Interviewer: This site on a bacterial DUF4325 domain-containing protein mixes oily side chains with lysines, arginines and acids, mostly on helices. How does an antibody Fv cover the oily parts without stranding a charge?

The target: MTVTYKIQQFTKTSKQLSTRVLADTIADKIKSDQDSVDFTDVEMISSAFADELVFKLKEKDVNFHKVVLNPNQDVRTIFQIVNKRRSKLLKVN

The starting VH and VL: VH: QVQLVQSGAEVKKPGSSVKVSCRASGGSFKYYIISWVRQAPGQGLEWMGGIIPADGTAHYAQKFQGRVTITADASTSTAYMELSSLRSEDTAVYYCARPLRIRVPLGGYEPQYFAYWGQGTLVTVSS VL: AIRMTQSPSSVSASVGDRVTITCRASQSISNSLAWYQQKPGKAPKLLIYSASSLQSGVPSRFSGSGSGTDFTLTISSLQPEDFATYYCQQDYDLPLTFGPGTKVDIK

Co-folded model of the target and the binder:
């Protein structure tokens, strides 16, 4: 089943999303790659929010690119930075 | 609860190859480094290499470079380790392992503390 | 590669004894160290991560300490089920490396 959530379903302050608790709440609703959240009215997110959302979605093997709909460029950039792999395998020795 | 289940024991002749599988269930798989660790009889633990299943990025310990290939199939949650040109000193139990989930600061590297291990696969190399 | 050493190589102790195992790294590894327990025929079991953090489900008689190059695993009151070999492992740099192990025998 495909569900698209609006950010306003989770918070009254949809322009700026800043907390890990909010990210956890959103992630709990996402069951698969077929669920999504509409970020149309979101102007900015914190790295803490983005890190937690990506972390929780990865724990479910969910691709965050399929979940986050309509991010503006600033929001997209923060998600991309956070999603970039922080793996020792990418480190040149 | 994550479980790693490995393929069964193998007996191989010198010069041949072995491919061991490791299937993950009950938890996430594709965004972690899946590592292979071996243990010769009566000996300690030796990391061979690892892979990130989501994109296929792999790294091998220098000792095994050129003889080991680690691959993964994210759609089946299965990792594979293939060791070629087998010798008697390759007789060992081969483990797959996945790290504990730990949050890291932005820019930090994900720690590799192996909370989940397969049951081990004995590979015996003898003529 | 970062070399890991352990001391002692083996120890025999009685139930209720305090047992201390040391691990040394060939260079500073900050707190990037894990301890594992392995019983014969079984896979290793994670006990301690990040030098001192107790893994879920591990009895509180196990503790870890240290930073830099010198680390300890302590069993405050040895139990019969603690017969095993104990390994440290550094997570500071690739290749990941393990200590040679410390065998704990119960008298």
């Amino acid at each position: 089943m495909t569900v698209t959530y609006k950010i306003q379903q989770f918070t009254k302050t949809s322009k700026q999303l800043s907390t890990r608790v909010l990210a956890d709440t959103i992630a709990d609703k996402i069951k698969s790659d077929q669920d999504s959240v509409d970020f149309t009215d979101v102007e900015m997110i914190s790295s803490a929010f983005a890190d937690e959302l990506v972390f929780k979605l990865k724990e479910k093997d969910v691709n965050f690119h399929k979940v986050v709909l309509n991010p503006n460029q600033d929001v997209r950039t923060i998600f991309q930075i956070v999603n970039k792999r922080r793996s020792k395998l990418l480190k040149v020795n | 609860q994550v479980q790693l289940v490995q393929s069964g024991a193998e007996v191989k002749k010198p010069g041949s190859s072995v491919k061991v599988s490791c299937r993950a269930s009950g938890g996430s798989f594709k965004y972690y480094i899946i590592s292979w660790v071996r243990q010769a009889p009566g000996q300690g633990l030796e990391w061979m290499g690892g892979i990130i299943p989501a994109d296929g990025t792999a790294h091998y310990a220098q000792k095994f470079q050129g003889r080991v290939t680690i691959t993964a199939d994210a759609s089946t949650s299965t990792a594979y380790m293939e060791l070629s040109s087998l010798r008697s000193e390759d007789t060992a139990v081969y483990y797959c392992a996945r790290p504990l989930r730990i949050r890291v600061p932005l820019g930090g590297y994900e720690p590799q503390y192996f909370a989940y291990w397969g049951q081990g696969t004995l590979v015996t190399v003898s003529s | 590669a970062i070399r890991m050493t352990q001391s002692p190589s083996s120890v025999s102790a009685s139930v209720g004894d305090r047992v201390t195992i040391t691990c040394r790294a060939s260079q500073s590894i900050s707190n990037s160290l894990a301890w594992y327990q392995q019983k014969p025929g079984k896979a290793p079991k994670l006990l301690i991560y990040s030098a001192s953090s107790l893994q879920s489900g591990v009895p509180s008689r196990f503790s870890g300490s240290g930073s830099g190059t010198d680390f300890t695993l302590t069993i405050s009151s040895l139990q019969p089920e603690d017969f095993a070999t104990y390994y440290c492992q550094q997570d500071y740099d690739l290749p990941l490396t393990f200590g040679p192990g410390t065998k704990v025998d119960i008298k």

Designer: We can ask that of each variant, remembering that structures and outcomes here are all computed, never measured. Numbering runs sequentially along each chain, not by an antibody scheme. Binder positions carry VH or VL; unlabelled residues are the target's.

Interviewer: Suppose VH has S to M at position 28, H to Q at 59 and E to D at 110. Does it become a poorer binder?

Designer: No, a better one by prediction, and it becomes the working design. VH M28, in CDR-H1, lies against E59 as the serine does, now hydrogen-bonding backbone to backbone. In CDR-H2, VH Q59 keeps the histidine's contact with L89 and adds a hydrogen bond to its backbone. In CDR-H3, the shorter VH D110 retains a backbone bond with R86 and gains a salt bridge to R85. The new polar pairings may help, but no substitution is isolated.

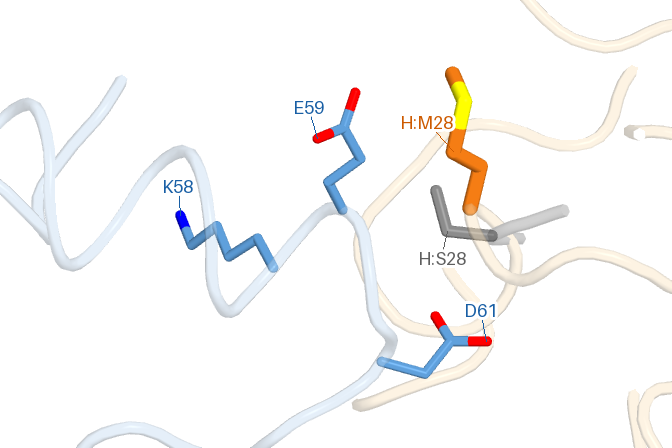
VH S to M at position 28 beside K58, E59 and D61, with the old side chain gray, the new one orange and target residues blue. Here and below, any dashes link polar atoms that lie close in one sampled model; the description keeps to bonds found in a majority of the models.

Interviewer: Would I regret ordering VH G to R at position 27, V to L at 104 and Y to R at 109?

Designer: Probably; predicted binding gets far worse, with no reliable placement on the target. VH G27 only grazes E59 and D61, and VH V104 has no consistent partner, but VH Y109 rests against R86, S87, K88 and K91. An arginine among those positive charges may be repelled.

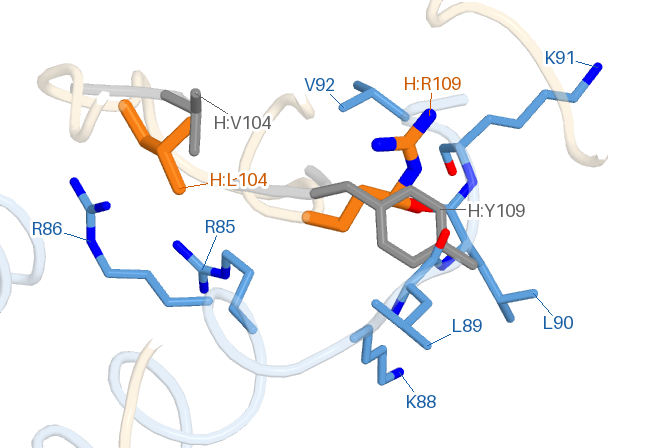
VH Y to R at position 109 and V to L at 104, with R85, R86, K88 and K91.

Interviewer: Is VH Y to F at position 31, with R to P at 101, an upgrade?

Designer: Yes, a predicted upgrade, and both carry forward. VH Y31 lies against K58 and D61, whereas VH F31 settles among F64, F79 and N83, its backbone bonding to K58. Dropping the hydroxyl plausibly suits that largely aromatic pocket. VH P101 gives up the arginine's salt bridge to E59 and only brushes F55 and K58, while K58 gains contact with VH Y32 and a salt bridge to VH D110. Either substitution could drive the gain.

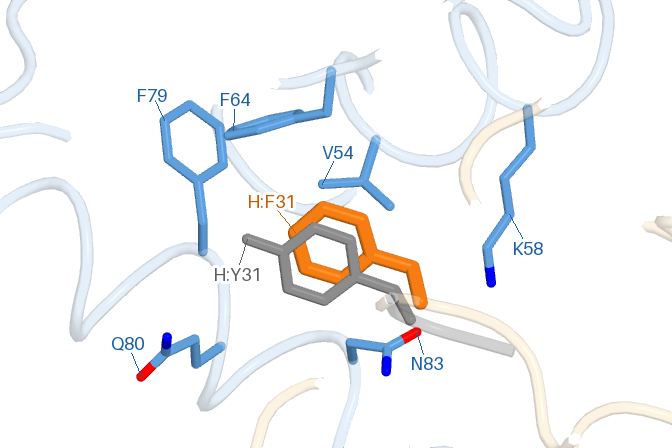
VH Y to F at position 31 near K58, F64, F79 and N83, with the old binder laid onto the new pose.

Interviewer: Does VH T to E at position 57, with Y to K at 109, undermine what the working design does well?

Designer: Yes, it badly undermines predicted binding. VH T57 skims K84, L89 and L90; the glutamate finds no lasting partner. VH K109 abandons the tyrosine's contacts and just grazes L90, perhaps another case of charge repulsion. The binder shifts, losing hydrogen bonds from VH Q59 to L89, VH D110 to R86 and VL D91 to K88.

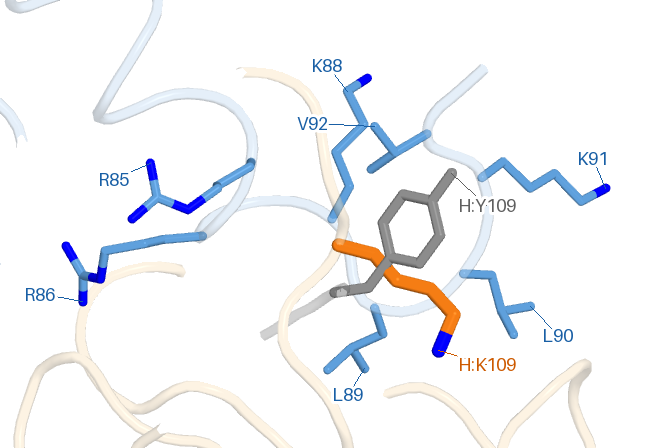
VH Y to K at position 109, with R86, K88, L90 and K91.

Interviewer: Would a variant with VH R to H at position 98 and P to W at 101 be preferred?

Designer: No, the working design is expected to bind far better, and the variant has no trustworthy pose. Histidine likely forfeits the salt bridge from VH R98 to D61, and tryptophan may be too bulky where proline lightly meets F55 and K58.

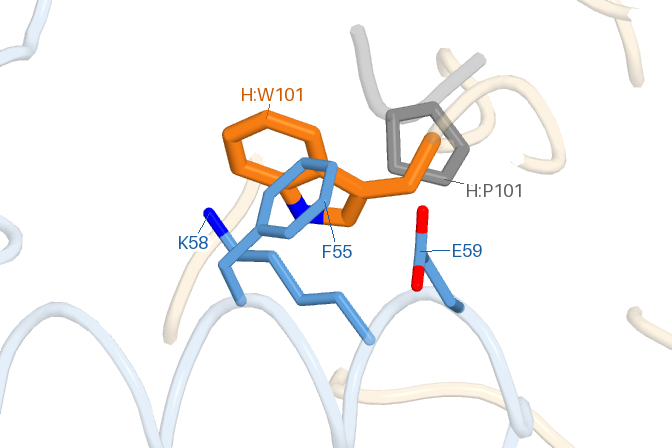
VH P to W at position 101 near F55, K58 and E59, with the variant laid onto the earlier pose.

Interviewer: Suppose VH has F to L at position 31, A to P at 54 and I to T at 102. Is it a poorer binder?

Designer: Yes, far poorer in the prediction, with its position left uncertain. VH A54 and VH I102 make only glancing contact with Q80 and F55, respectively. Leucine may fill the space by F64 and F79 less well than a flat ring, though proline could also distort CDR-H2.

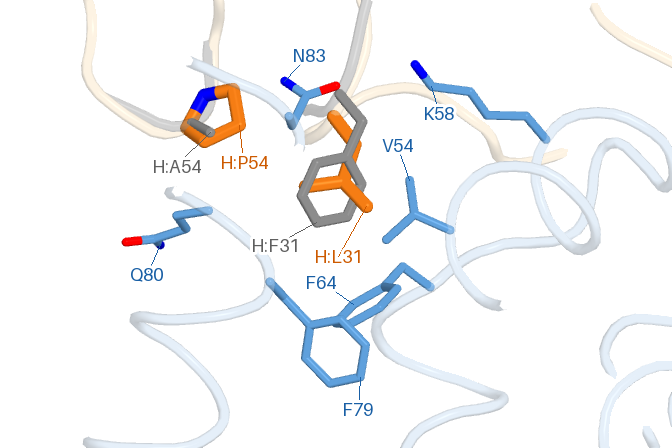
VH F to L at position 31 and A to P at 54 near F64, F79 and Q80, with the variant laid onto the earlier pose.

Interviewer: Is VH K to S at position 30, with G to I at 108, something I'd regret ordering?

Designer: No, predicted binding improves greatly, and this becomes the working design. VH K30 merely leans on H65, while the small serine hydrogen-bonds to it. VH I108, like the glycine, hardly reaches R86. Elsewhere, VH T57 gains a hydrogen bond to K84, and VH L106 settles against R86. Shedding a positive charge near this basic surface may help, but the contacts don't fully explain so large a gain.

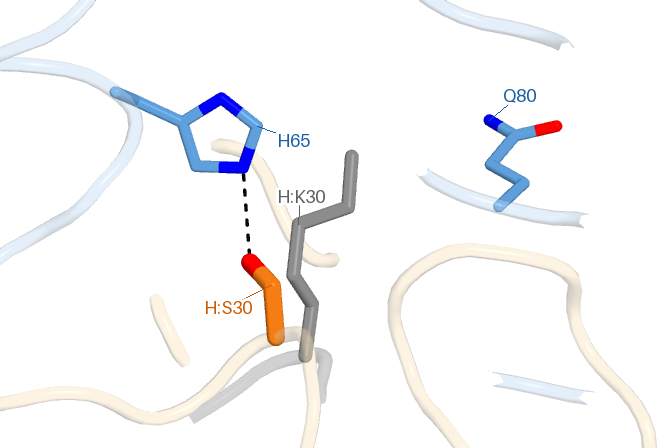
VH K to S at position 30, with H65 and Q80.

Interviewer: Is VH R to N at position 98, with I to Q at 108, an upgrade?

Designer: No, it's a steep predicted downgrade. Neutral VH N98 loses the salt bridge to D61, and VH Q108 remains marginal at R86. The binder moves, and VH M28, which in the working design nestles against L57, K58 and F64, goes back to E59. I infer that the salt bridge helps position CDR-H1.

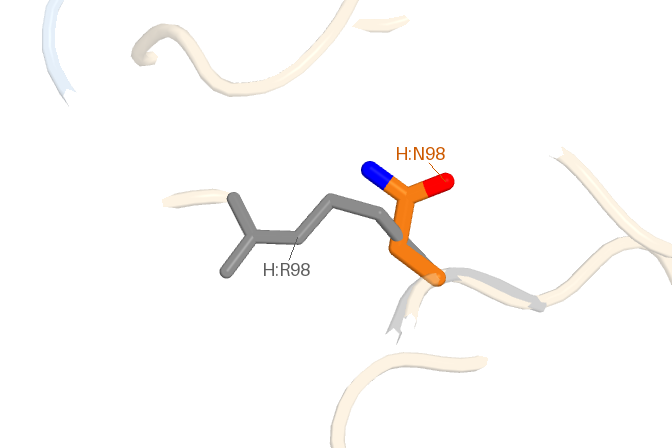
VH R to N at position 98, with the old binder laid onto the new pose and no target residue close enough to draw.

Interviewer: Does VH M to S at position 28, with L to I at 106, undermine the working design?

Designer: Yes, severely, according to the prediction. The restored serine bonds to the backbone of K58 and E59 but lacks methionine's contact with L57 and F64. VH F31 also loses V54 and F64, and VH I106 lies against I81 and V82 instead of R86. The new hydrogen bonds apparently cannot replace the hydrophobic packing.

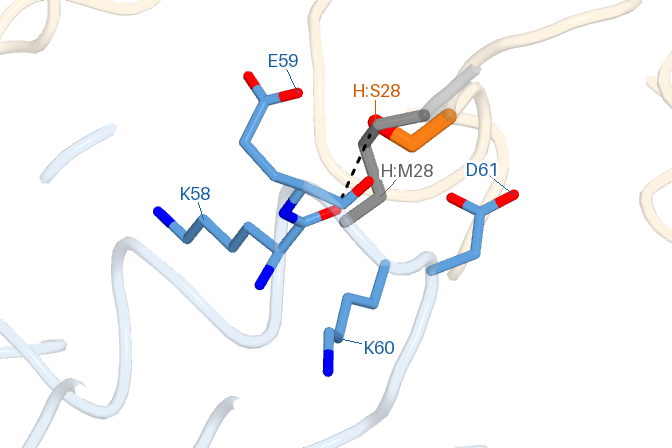
VH M to S at position 28 near K58, E59 and D61, with the old binder laid onto the new pose.

Interviewer: Would VH G to V at position 27, with I to F at 102, be preferred for engaging the target?

Designer: No, the working design is predicted to bind far better; this variant cannot be placed with confidence. VH G27 only skirts D61, V62 and N63, and VH I102 skirts F55, so lost contacts explain little. Larger side chains may crowd the loops, or CDR-H1 may need glycine's backbone freedom.

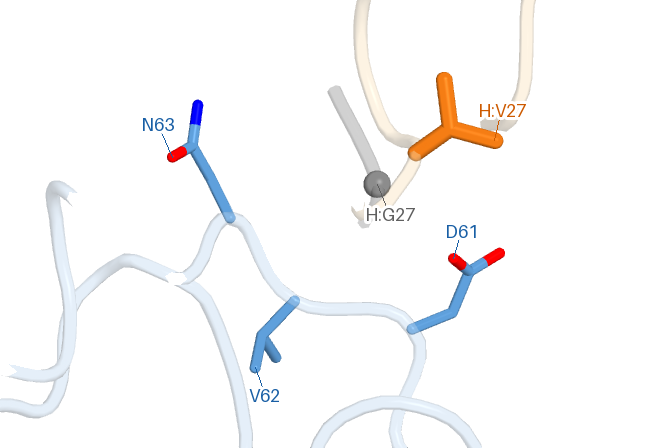
VH G to V at position 27 near D61, V62 and N63, with the variant laid onto the earlier pose.

Interviewer: Suppose we have D to H at VH position 110 and D to G at VL position 91. Does binding suffer?

Designer: Yes, heavily in the computed result, and no dependable pose emerges. VH D110 forms a salt bridge with K58, and VL D91, in CDR-L3, forms one with K88. Removing both acids probably leaves those lysines without counter-charges.

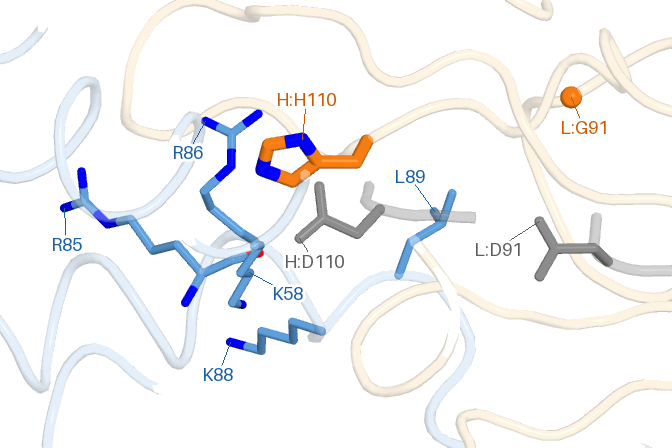
VH D to H at position 110 and VL D to G at position 91, with K58, R86 and K88.

Interviewer: Would I regret M to L at VH position 28, with D to M at VL position 91?

Designer: Probably; expected binding falls sharply, and the docking is uncertain. Branched leucine may not follow methionine's path between L57, K58 and F64. Methionine at VL 91 also cannot neutralize K88, so either substitution could be responsible.

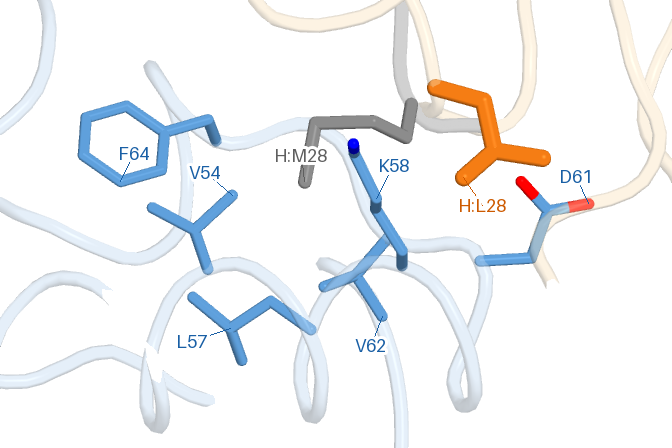
VH M to L at position 28 near L57, K58 and F64, with the variant laid onto the earlier pose.

Interviewer: Is VH F to Q at position 31, R to N at 103 and Y to K at 116 an upgrade?

Designer: No, it's a large predicted downgrade, without a credible pose. Polar glutamine replaces a ring seated among V54, F64, F79 and N83. Asparagine cannot reproduce the salt bridge from VH R103 to E52, and may not reach F55 as the arginine does. VH Y116 scarcely meets D61, so I suspect the other substitutions more.

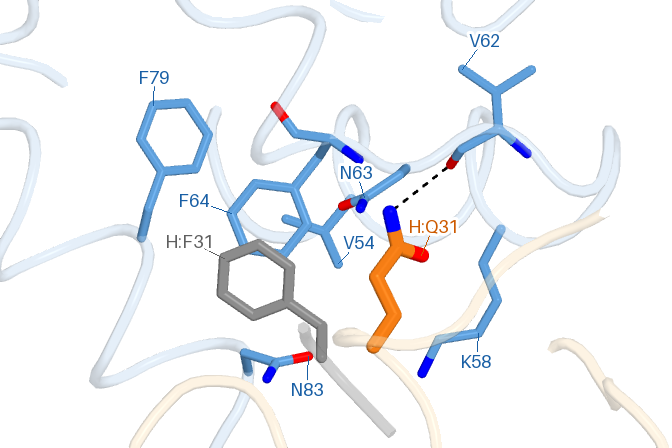
VH F to Q at position 31, with V54, F64, F79 and N83.

Interviewer: Does VH R to Y at position 103, with Y to R at 109, undermine the working design?

Designer: Yes, predicted binding is much weaker, and the placement is unresolved. VH R103 sits near the like charges of R20 and K56, but removing it also sacrifices the pairing with E52. Meanwhile, VH R109 again brings positive charge to where tyrosine meets R86, K88 and K91.

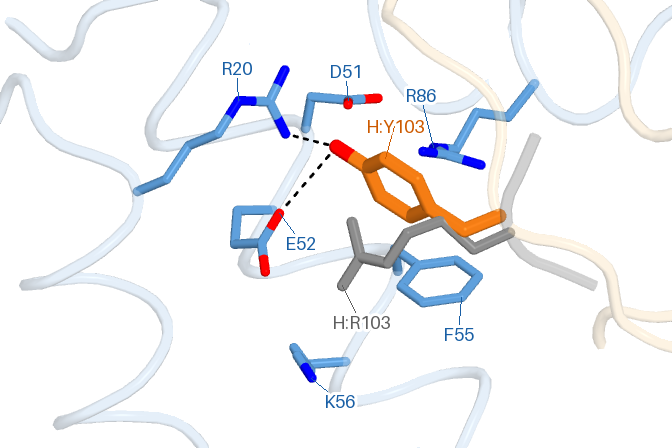
VH R to Y at position 103, with R20, E52, F55 and K56.

Interviewer: Would VH G to H at position 27, F to M at 31 and P to S at 101 be preferred?

Designer: No, the working design comes out far ahead in predicted binding, and the variant's pose is unreliable. Histidine adds bulk beside D61, V62 and N63. Methionine is oily but offers F64 and F79 no ring, and serine lacks the rigid proline ring that rests against F55 and K58. Any of these could contribute.

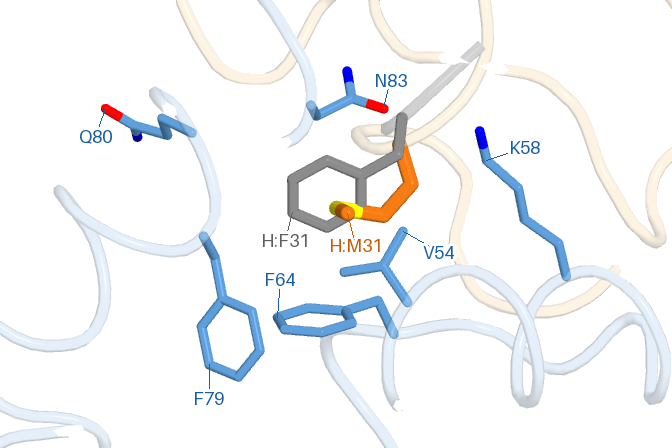
VH F to M at position 31 near V54, F64 and F79, with the variant laid onto the earlier pose.

Interviewer: Which design is best overall?

Designer: The one carrying VH M28, S30, F31, Q59, P101, I108 and D110, with VL unchanged. Its modelled interface is confident, and it is predicted to bind far better than the start.

Its sequences: VH: QVQLVQSGAEVKKPGSSVKVSCRASGGMFSFYIISWVRQAPGQGLEWMGGIIPADGTAQYAQKFQGRVTITADASTSTAYMELSSLRSEDTAVYYCARPLPIRVPLGIYDPQYFAYWGQGTLVTVSS VL: AIRMTQSPSSVSASVGDRVTITCRASQSISNSLAWYQQKPGKAPKLLIYSASSLQSGVPSRFSGSGSGTDFTLTISSLQPEDFATYYCQQDYDLPLTFGPGTKVDIK

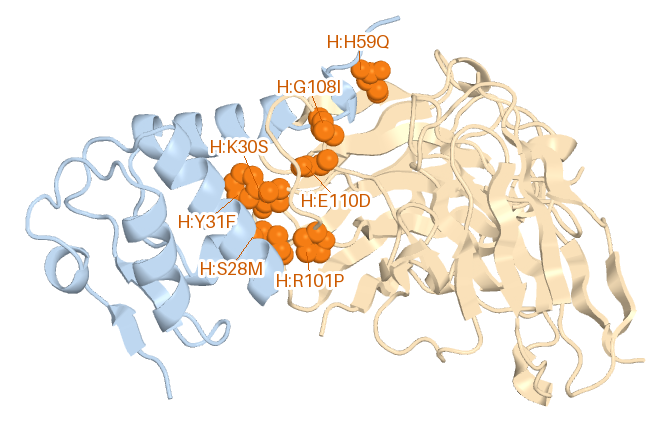
The whole final complex, with the target pale blue, the binder pale orange and side chains that differ from the start as orange spheres.

Interviewer: What does this target want from a binder?

Designer: The predictions favor hydrophobic packing surrounded by matched charges. That means methionine at VH 28 and phenylalanine at VH 31 for the patch around F64, with a small hydrogen-bonding residue at VH 30 for H65. Arginines at VH 98 and 103 meet D61 and E52, while aspartates at VH 110, VL 91 and VL 93 meet K58, K88 and K91. Tyrosine at VH 109 covers the basic stretch from R86 to K91, glutamine at VH 59 bonds to its backbone, and proline at VH 101 rests against F55.

They disfavor positive charge at VH 109, replacing the glycine at VH 27, losing the ring at VH 31 and removing those paired arginines or the acids at VH 110 and VL 91. Because substitutions always come in groups here, each single-position preference remains an inference.